Side-chain swaps in a minibinder against an IclR family regulator

The target is an IclR family transcriptional regulator from Actinomycetes.

Target sequence: MSKTLHHGLLVLRVLSEHPQGLTVSELADAVGVHRTVAHRLVRTLEAHQLCRRDHQRRIVLGTGLVSLAEPVQQDLRALARPILDELAETTRATAHLLVREGATRMRALMVVEPRGALVHVSFRPGQTHSIERGSGGIALLAHGPYREGERSEVTEARAKGYAVTTGEVIPAVTGISAAVPPRGGTAAVSIGISVFEYTDLDELGTTVVRAATALGELLD

Starting binder: MASILFQKDLNPIVKVEEGKIVEMELFEGKKKIEISEKLRRIFDRIAKGLYKRYPGFKSFHRPIDIPL

Structure prediction before any mutation:
Amino acid sequence: MSKTLHHGLLVLRVLSEHPQGLTVSELADAVGVHRTVAHRLVRTLEAHQLCRRDHQRRIVLGTGLVSLAEPVQQDLRALARPILDELAETTRATAHLLVREGATRMRALMVVEPRGALVHVSFRPGQTHSIERGSGGIALLAHGPYREGERSEVTEARAKGYAVTTGEVIPAVTGISAAVPPRGGTAAVSIGISVFEYTDLDELGTTVVRAATALGELLD
Amino acid sequence: MASILFQKDLNPIVKVEEGKIVEMELFEGKKKIEISEKLRRIFDRIAKGLYKRYPGFKSFHRPIDIPL
């Protein structure tokens, strides 16, 4: 591990948690480095447009991050957008596209909120959580091989084709997700929705499976 | 962080004791309005779920922000 690179990346992470910006001294404290080191890290990040100073001399994230993020899964996001839009509209629930990161994490790549719902869920895109919690991760685990001691929700998802969890990520919310069929290997992408209640779980599950299957066909 | 969001102009004011709603009002702007059975069920689920995760939880209003 490069300590200097690590601390520079921590500066970016800290800034992402403070949209109003921080002074160099505040960054130094938050990252756990001397003020002189923080100043050099900031200068390097500024040189790459990954941060900038505002009119009050606070450090905020810079527009260079937009360019770095643009090619990230660009085709996947473009193909998924209309599918998620329709899913959110027809179910009147927040629809999401999650990707697996390594062995243990899920990241929300896209979140589409329904129009016209009285109450709905909101996530910030880019949030992560354990693959072991929530319907998206469980849908991916169910697409993989059986594991001794796996949760009953994984076993049920394997049989049904979609995963259901309640209250694990957000209290009162039921997540319903399906793995996007991969071209090869194990599934790494899931589509899902977040609802407070439902009349027919199998109908919602089938709708989510159809959305995930449609995306898989477009990616193939 | 995740949030539970309500349609524009809807403002619930809910008090909770041990996961059960003890006072509840819903406003559209300044006007107090009736709470539908569907929305009542959702509020009951939210109150129960938040208390289970946060035993000191006593009230909510819009938005409902949930640390992840």

All structures and binding effects here come from computation rather than measurement.

The first mutant combines L39Y, R53L and L68I. Binder Arg53 hydrogen-bonds to the backbone of target Gly167, Glu168 and Val169 and rests on Pro171. Binder Leu39 grazes target Val119, and binder Leu68 grazes target Gln127 and Val169. The mutant ranks far lower than the start and yields no reliable binding geometry. Leucine cannot make arginine's side-chain hydrogen bonds, a plausible cause, though the swaps cannot be separated.

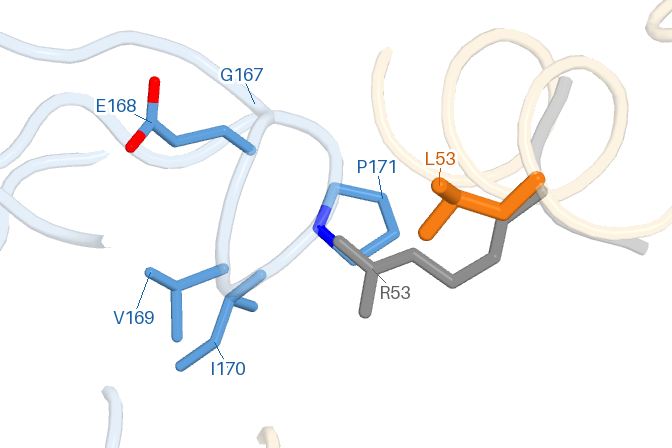
R53L beside target Gly167 to Pro171, with the old side chain gray, the new one orange and target residues blue. Here and below, any dashes link polar atoms that lie close in one sampled model; the text follows the consensus of the predictions, so the two can differ.

Next is A2I, in the binder's first strand, where alanine sits against target Ile170. Predicted affinity is lower than for the start. Isoleucine keeps that contact and reaches target Phe123, and binder Leu10 picks up target Leu118, but binder Arg53 loses its bond to target Glu168. The added bulk may disturb the fit along this target loop.

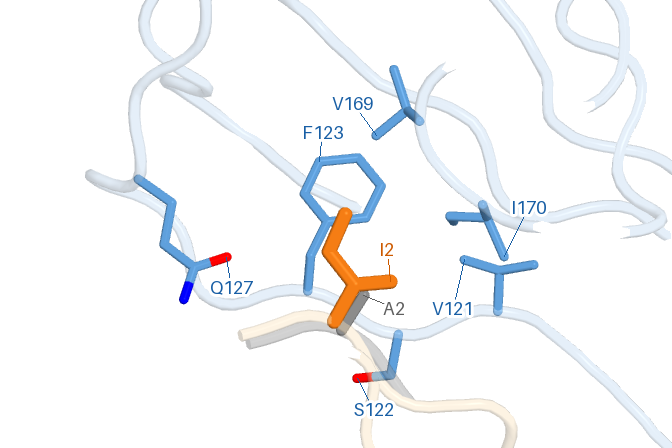
A2I among target residues including Phe123, Val169 and Ile170.

I4M and R53H come together. Binder Ile4 lies against target Ile170 and Phe196, while Arg53 holds the backbone of the target's Gly167 loop. Computed binding goes down sharply, and the complex cannot be modelled with confidence. Histidine lacks arginine's reach and methionine is more flexible than isoleucine, so either could be responsible.

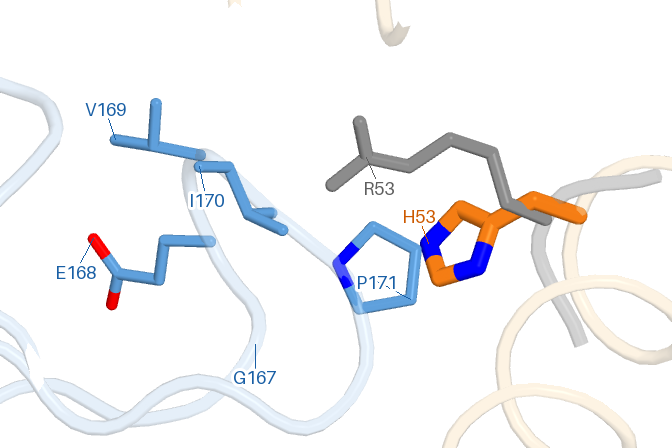
R53H beside target Gly167 to Pro171.

The next mutant pairs R53Q, at the same loop-binding arginine, with I66F, in the binder's fourth strand, where isoleucine touches target Pro171. It underperforms the start in silico. Binder Phe66 covers target Ile170 and Pro171, but Gln53 only brushes Pro171 and makes none of the old hydrogen bonds. Despite gains elsewhere, binder Ile46 leaves target Phe196 and binder Leu50 leaves target Pro171. Either swap may have shifted the helix.

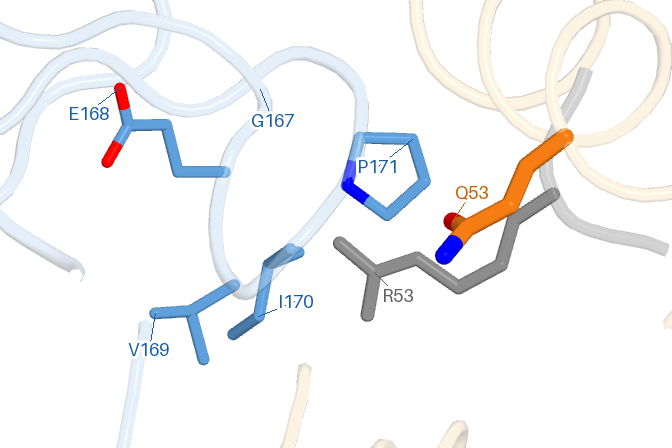
R53Q beside target Gly167 to Pro171.

Now take G49S with L68I. Gly49, in the binder's helix, lightly touches target Pro171, and Leu68 lies at the edge of target Gln127 and Val169. The pair scores below the start. Yet binder Ser49 meets target Pro171 and Ala172 and hydrogen-bonds to the Ala172 backbone, while binder Ile68 settles on target Val169. These added contacts do not explain the decline.

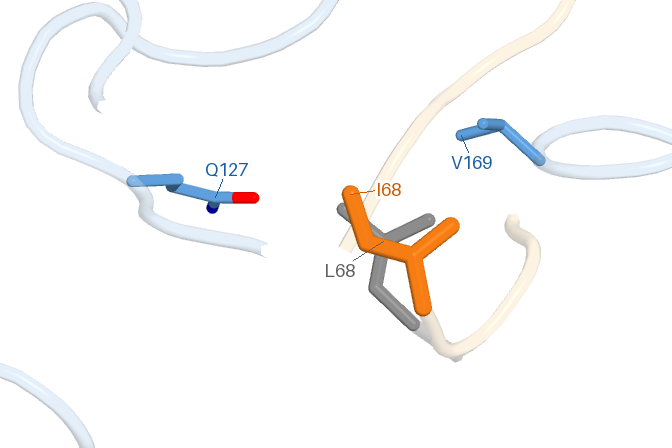
L68I with target Gln127 and Val169.

A2Y, K38N and R45H follow. Binder Ala2 touches target Ile170, binder Lys38 skims target Glu197, and binder Arg45 hydrogen-bonds to the backbone of target Ala172 and Phe196. Predicted affinity is much lower than for the start, with no dependable placement of the binder. Tyrosine may crowd position 2, and histidine may be too short to replace Arg45, but no swap is isolated.

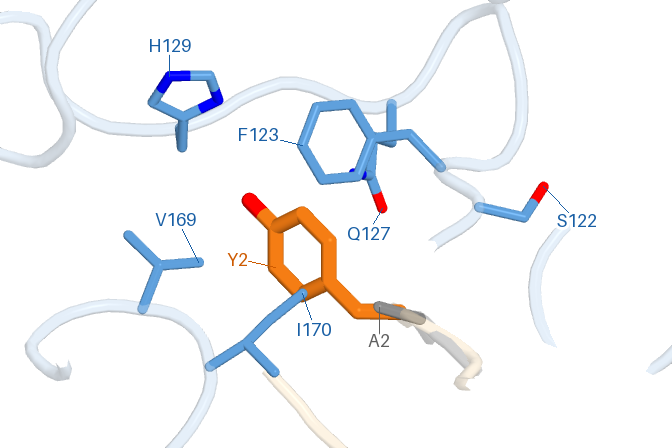
A2Y among target residues including Phe123, Gln127 and Ile170.

M24A changes a residue in the binder's third strand that has no lasting contact with the target. The mutant ranks higher than the start and becomes the running best. Alanine makes no lasting contact either, so any benefit is presumably indirect, perhaps through the binder's own fold.

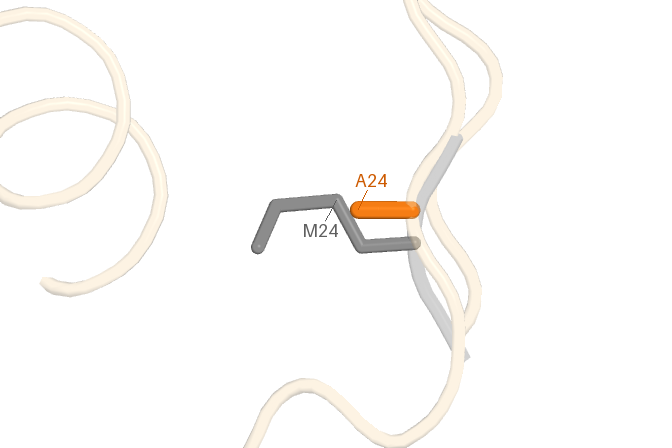
M24A, with no target residue near enough to draw.

On this background, A2L replaces the alanine that rests on target Ile170. Computed binding falls far below that of the running best. Leucine touches target Phe123, Val169 and Ile170, and binder Leu10 gains target Leu118. As with isoleucine, more contact comes with a poorer prediction, suggesting that this site suits a small side chain.

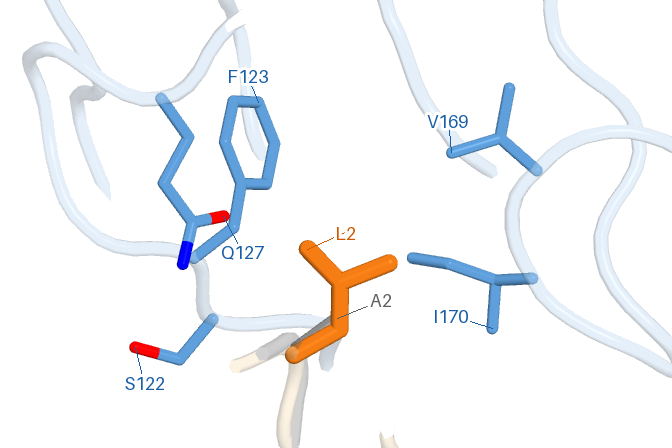
A2L among target residues including Phe123, Val169 and Ile170.

I46M alters the binder helix where isoleucine lies against target Phe196. In silico, it underperforms the running best. Methionine touches target Ala172 instead, and new contacts from binder Ala2, Gln7 and Leu10 do not compensate. The likely cost is the lost hydrophobic fit against the aromatic ring.

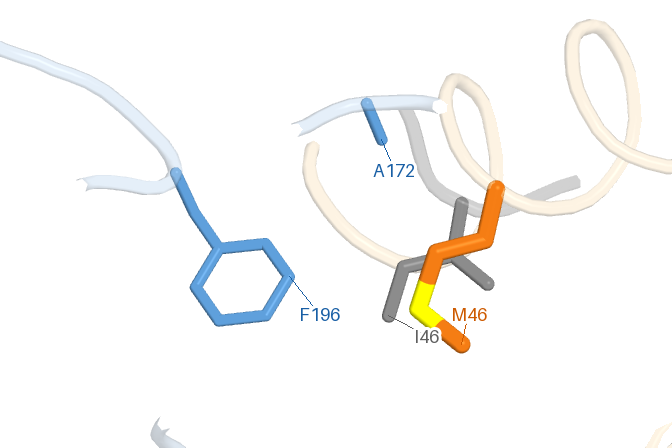
I46M with target Ala172 and Phe196.

Q7R and H61G both fall in binder loops. Gln7 pairs backbone to backbone with target Leu118 and also leans on it, whereas His61 has no persistent target contact. Predicted affinity is higher, and this mutant becomes the running best. Binder Arg7 keeps the same interactions and Gly61 adds none, so the contacts reveal neither the reason nor which swap matters.

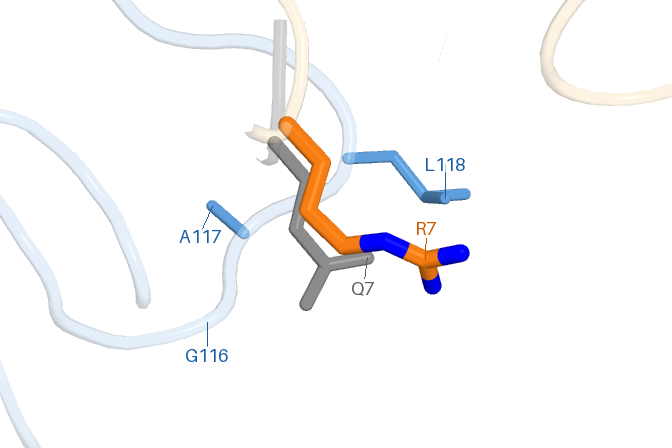
Q7R with target Gly116, Ala117 and Leu118.

E37D and K38E are neighbours in the binder's helix. Glu37 has no regular target partner, while Lys38 now rests against target Glu197. The mutant ranks about level with the running best and is not kept. Binder Asp37 stays out of contact, and Glu38 puts a negative charge near target Glu197. The expected repulsion does not show, perhaps because these side chains can turn toward solvent.

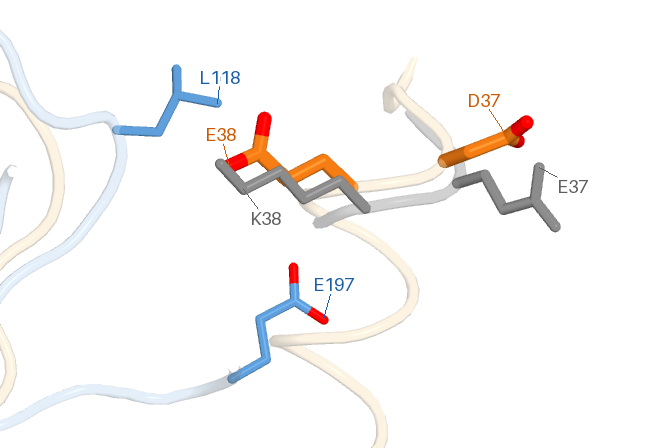
K38E and E37D, with target Leu118 and Glu197.

Consider M1T, I4V and R53I together. Binder Met1 makes a backbone hydrogen bond to target Gln127, binder Ile4 touches target Ile170 and Phe196, and binder Arg53 bonds to the target's Gly167 loop. This mutant scores far below the running best. Thr1 keeps its bond, but Val4 loses target Ile170, and Ile53 retains only target Pro171. Those losses probably outweigh the new contacts of binder Ile66 with target Ile170 and binder Leu68 with target Arg133.

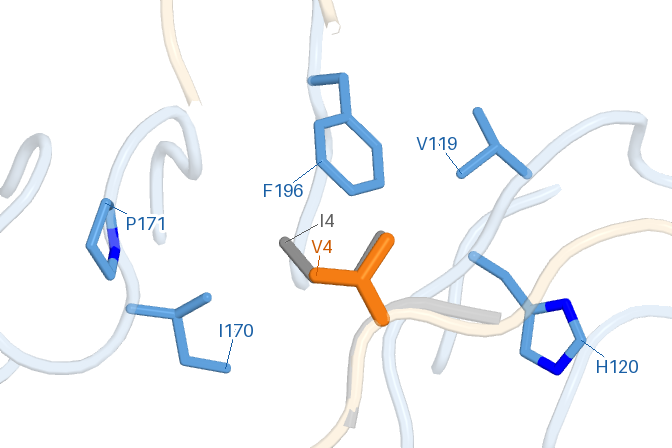
I4V among target residues including Val119, Ile170 and Phe196.

K38E returns with D44E. Binder Lys38 touches target Glu197, and binder Asp44 has no stable target contact. Computed binding is essentially unchanged, so the running best stands. Binder Glu38 reaches target Leu118 while remaining near Glu197, and Glu44 finds no partner. Binder Arg45 loses a salt bridge it had formed with target Glu197, so gain and loss may cancel.

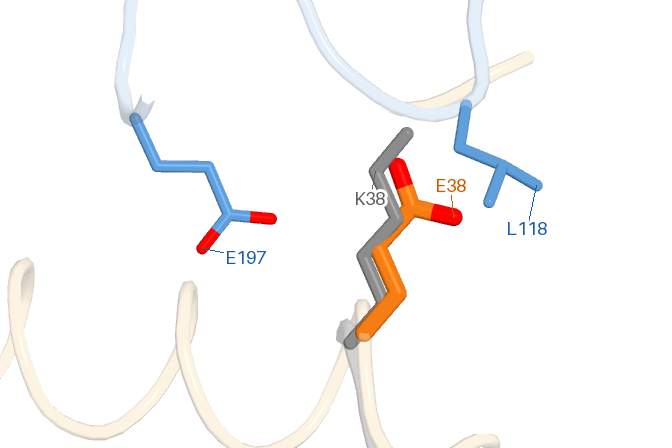
K38E with target Leu118 and Glu197.

Another mutant joins K38E to I13K and F43M. Binder Lys38 lies against target Glu197, while neither Ile13, in the second strand, nor Phe43, in the helix, consistently touches the target. It outperforms the running best in silico, and all three swaps are carried forward. Binder Glu38 again meets target Leu118 near the like charge of Glu197, and Lys13 and Met43 remain out of contact. Binder Arg7 adds target Gly116, and binder Ile42 adds target Glu197. Since earlier K38E mutants were neutral, the other swaps may contribute indirectly, though neither is tested alone.

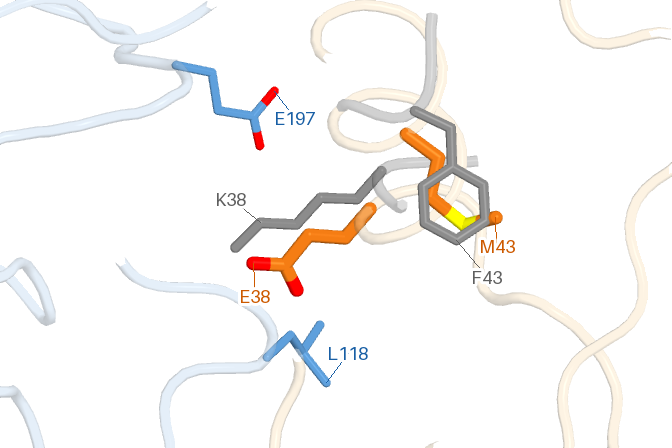
K38E and F43M, with target Leu118 and Glu197.

E38L and I46R change the helix at binder Glu38, which touches target Leu118 near Glu197, and binder Ile46, which touches target Phe196. The mutant ranks far lower than the running best, and no trustworthy bound arrangement emerges. A charge at a hydrophobic contact is the likelier problem, consistent with the decline for I46M, but E38L cannot be excluded.

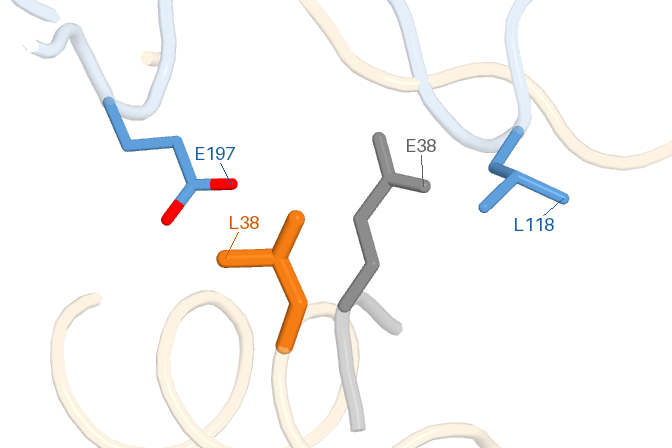
E38L with target Leu118 and Glu197, the mutant laid onto the earlier design's pose.

E37D is now paired with P63R, in the binder's fourth strand. Neither old residue keeps a contact with the target. Computed binding goes up, making this the running best. The new residues also lack steady contacts, and binder Ile42 loses target Glu197, so the interface offers no explanation. Replacing proline might regularize the strand, but that swap is not isolated.

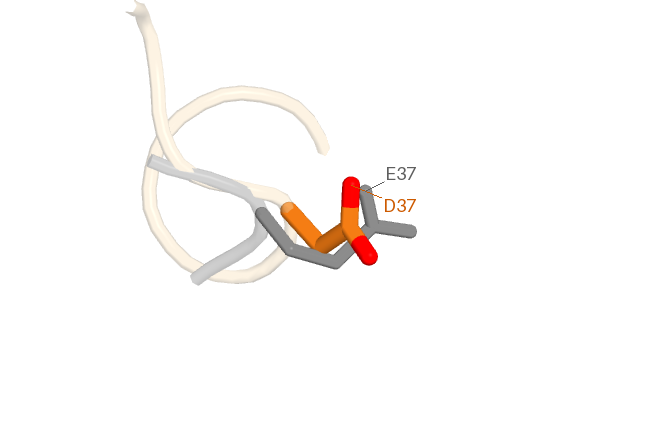
E37D, with no target residue close enough to draw.

S3E changes a residue in the binder's first strand that pairs backbone to backbone with target Ser122. Predicted affinity stays about the same, and the swap is not kept. Glutamate preserves the pairing, although binder Arg53 loses its bond to target Val169. A main-chain interaction plausibly tolerates different side chains.

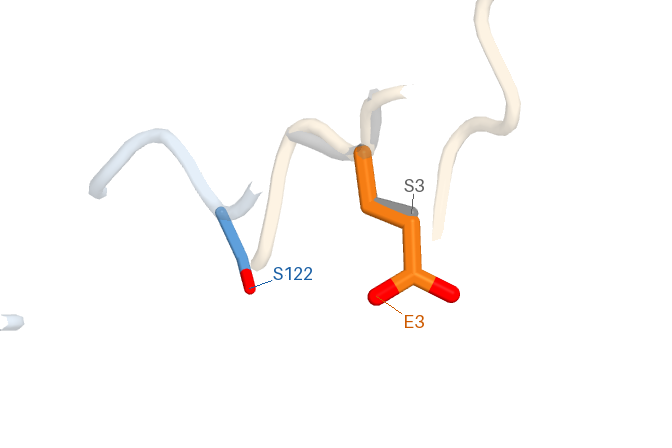
S3E with target Ser122.

The overall best carries Q7R, I13K, M24A, E37D, K38E, F43M, H61G and P63R. It ranks far higher than the start, and its interface is predicted with confidence.

Final binder: MASILFRKDLNPKVKVEEGKIVEAELFEGKKKIEISDELRRIMDRIAKGLYKRYPGFKSFGRRIDIPL

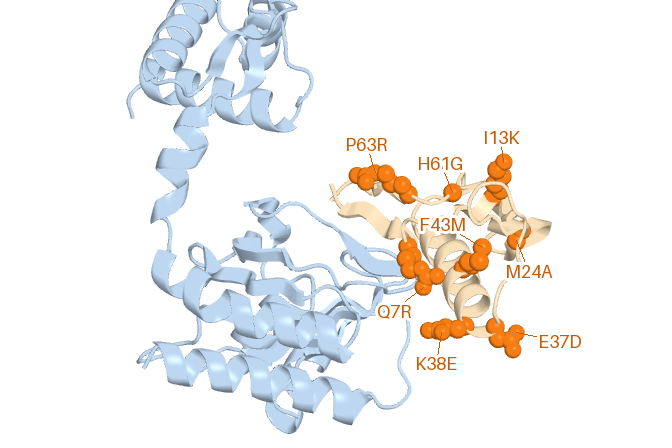
The whole final complex, with the target pale blue, the binder pale orange and side chains that differ from the start as orange spheres.

The predictions favor a binder strand paired with the target's edge, with positions 3, 5 and 7 bonding to the backbone of target Ser122, His120 and Leu118. Side chains at 3 and 7 have some freedom, but position 2, against target Ile170, is best left small.

They also favor hydrophobic cover, supplied by binder Ile4, Phe6, Ile42 and Ile46 over target Val119, Ile170 and Phe196, and by binder Leu50 and Ile66 over target Pro171. Of these, positions 4, 46 and 66 were varied, and isoleucine fared best at each, though only 46 was changed alone.

Long, positive side chains supply the main polar contacts. Binder Arg41 and Arg45 form salt bridges with target Glu197, and binder Arg53 bonds to the backbone of target Gly167 to Val169, despite the nearby positive charge of target Arg133. Every mutant lacking Arg53 ranks lower, although each carries other swaps. Binder position 38 tolerates either charge.

The predictions thus argue against adding bulk at position 2, replacing Ile46 or shortening Arg53, and against assuming that extra contact helps. They favor preserving the central interface while exploring its margins and the positions away from the target, where all the retained swaps lie.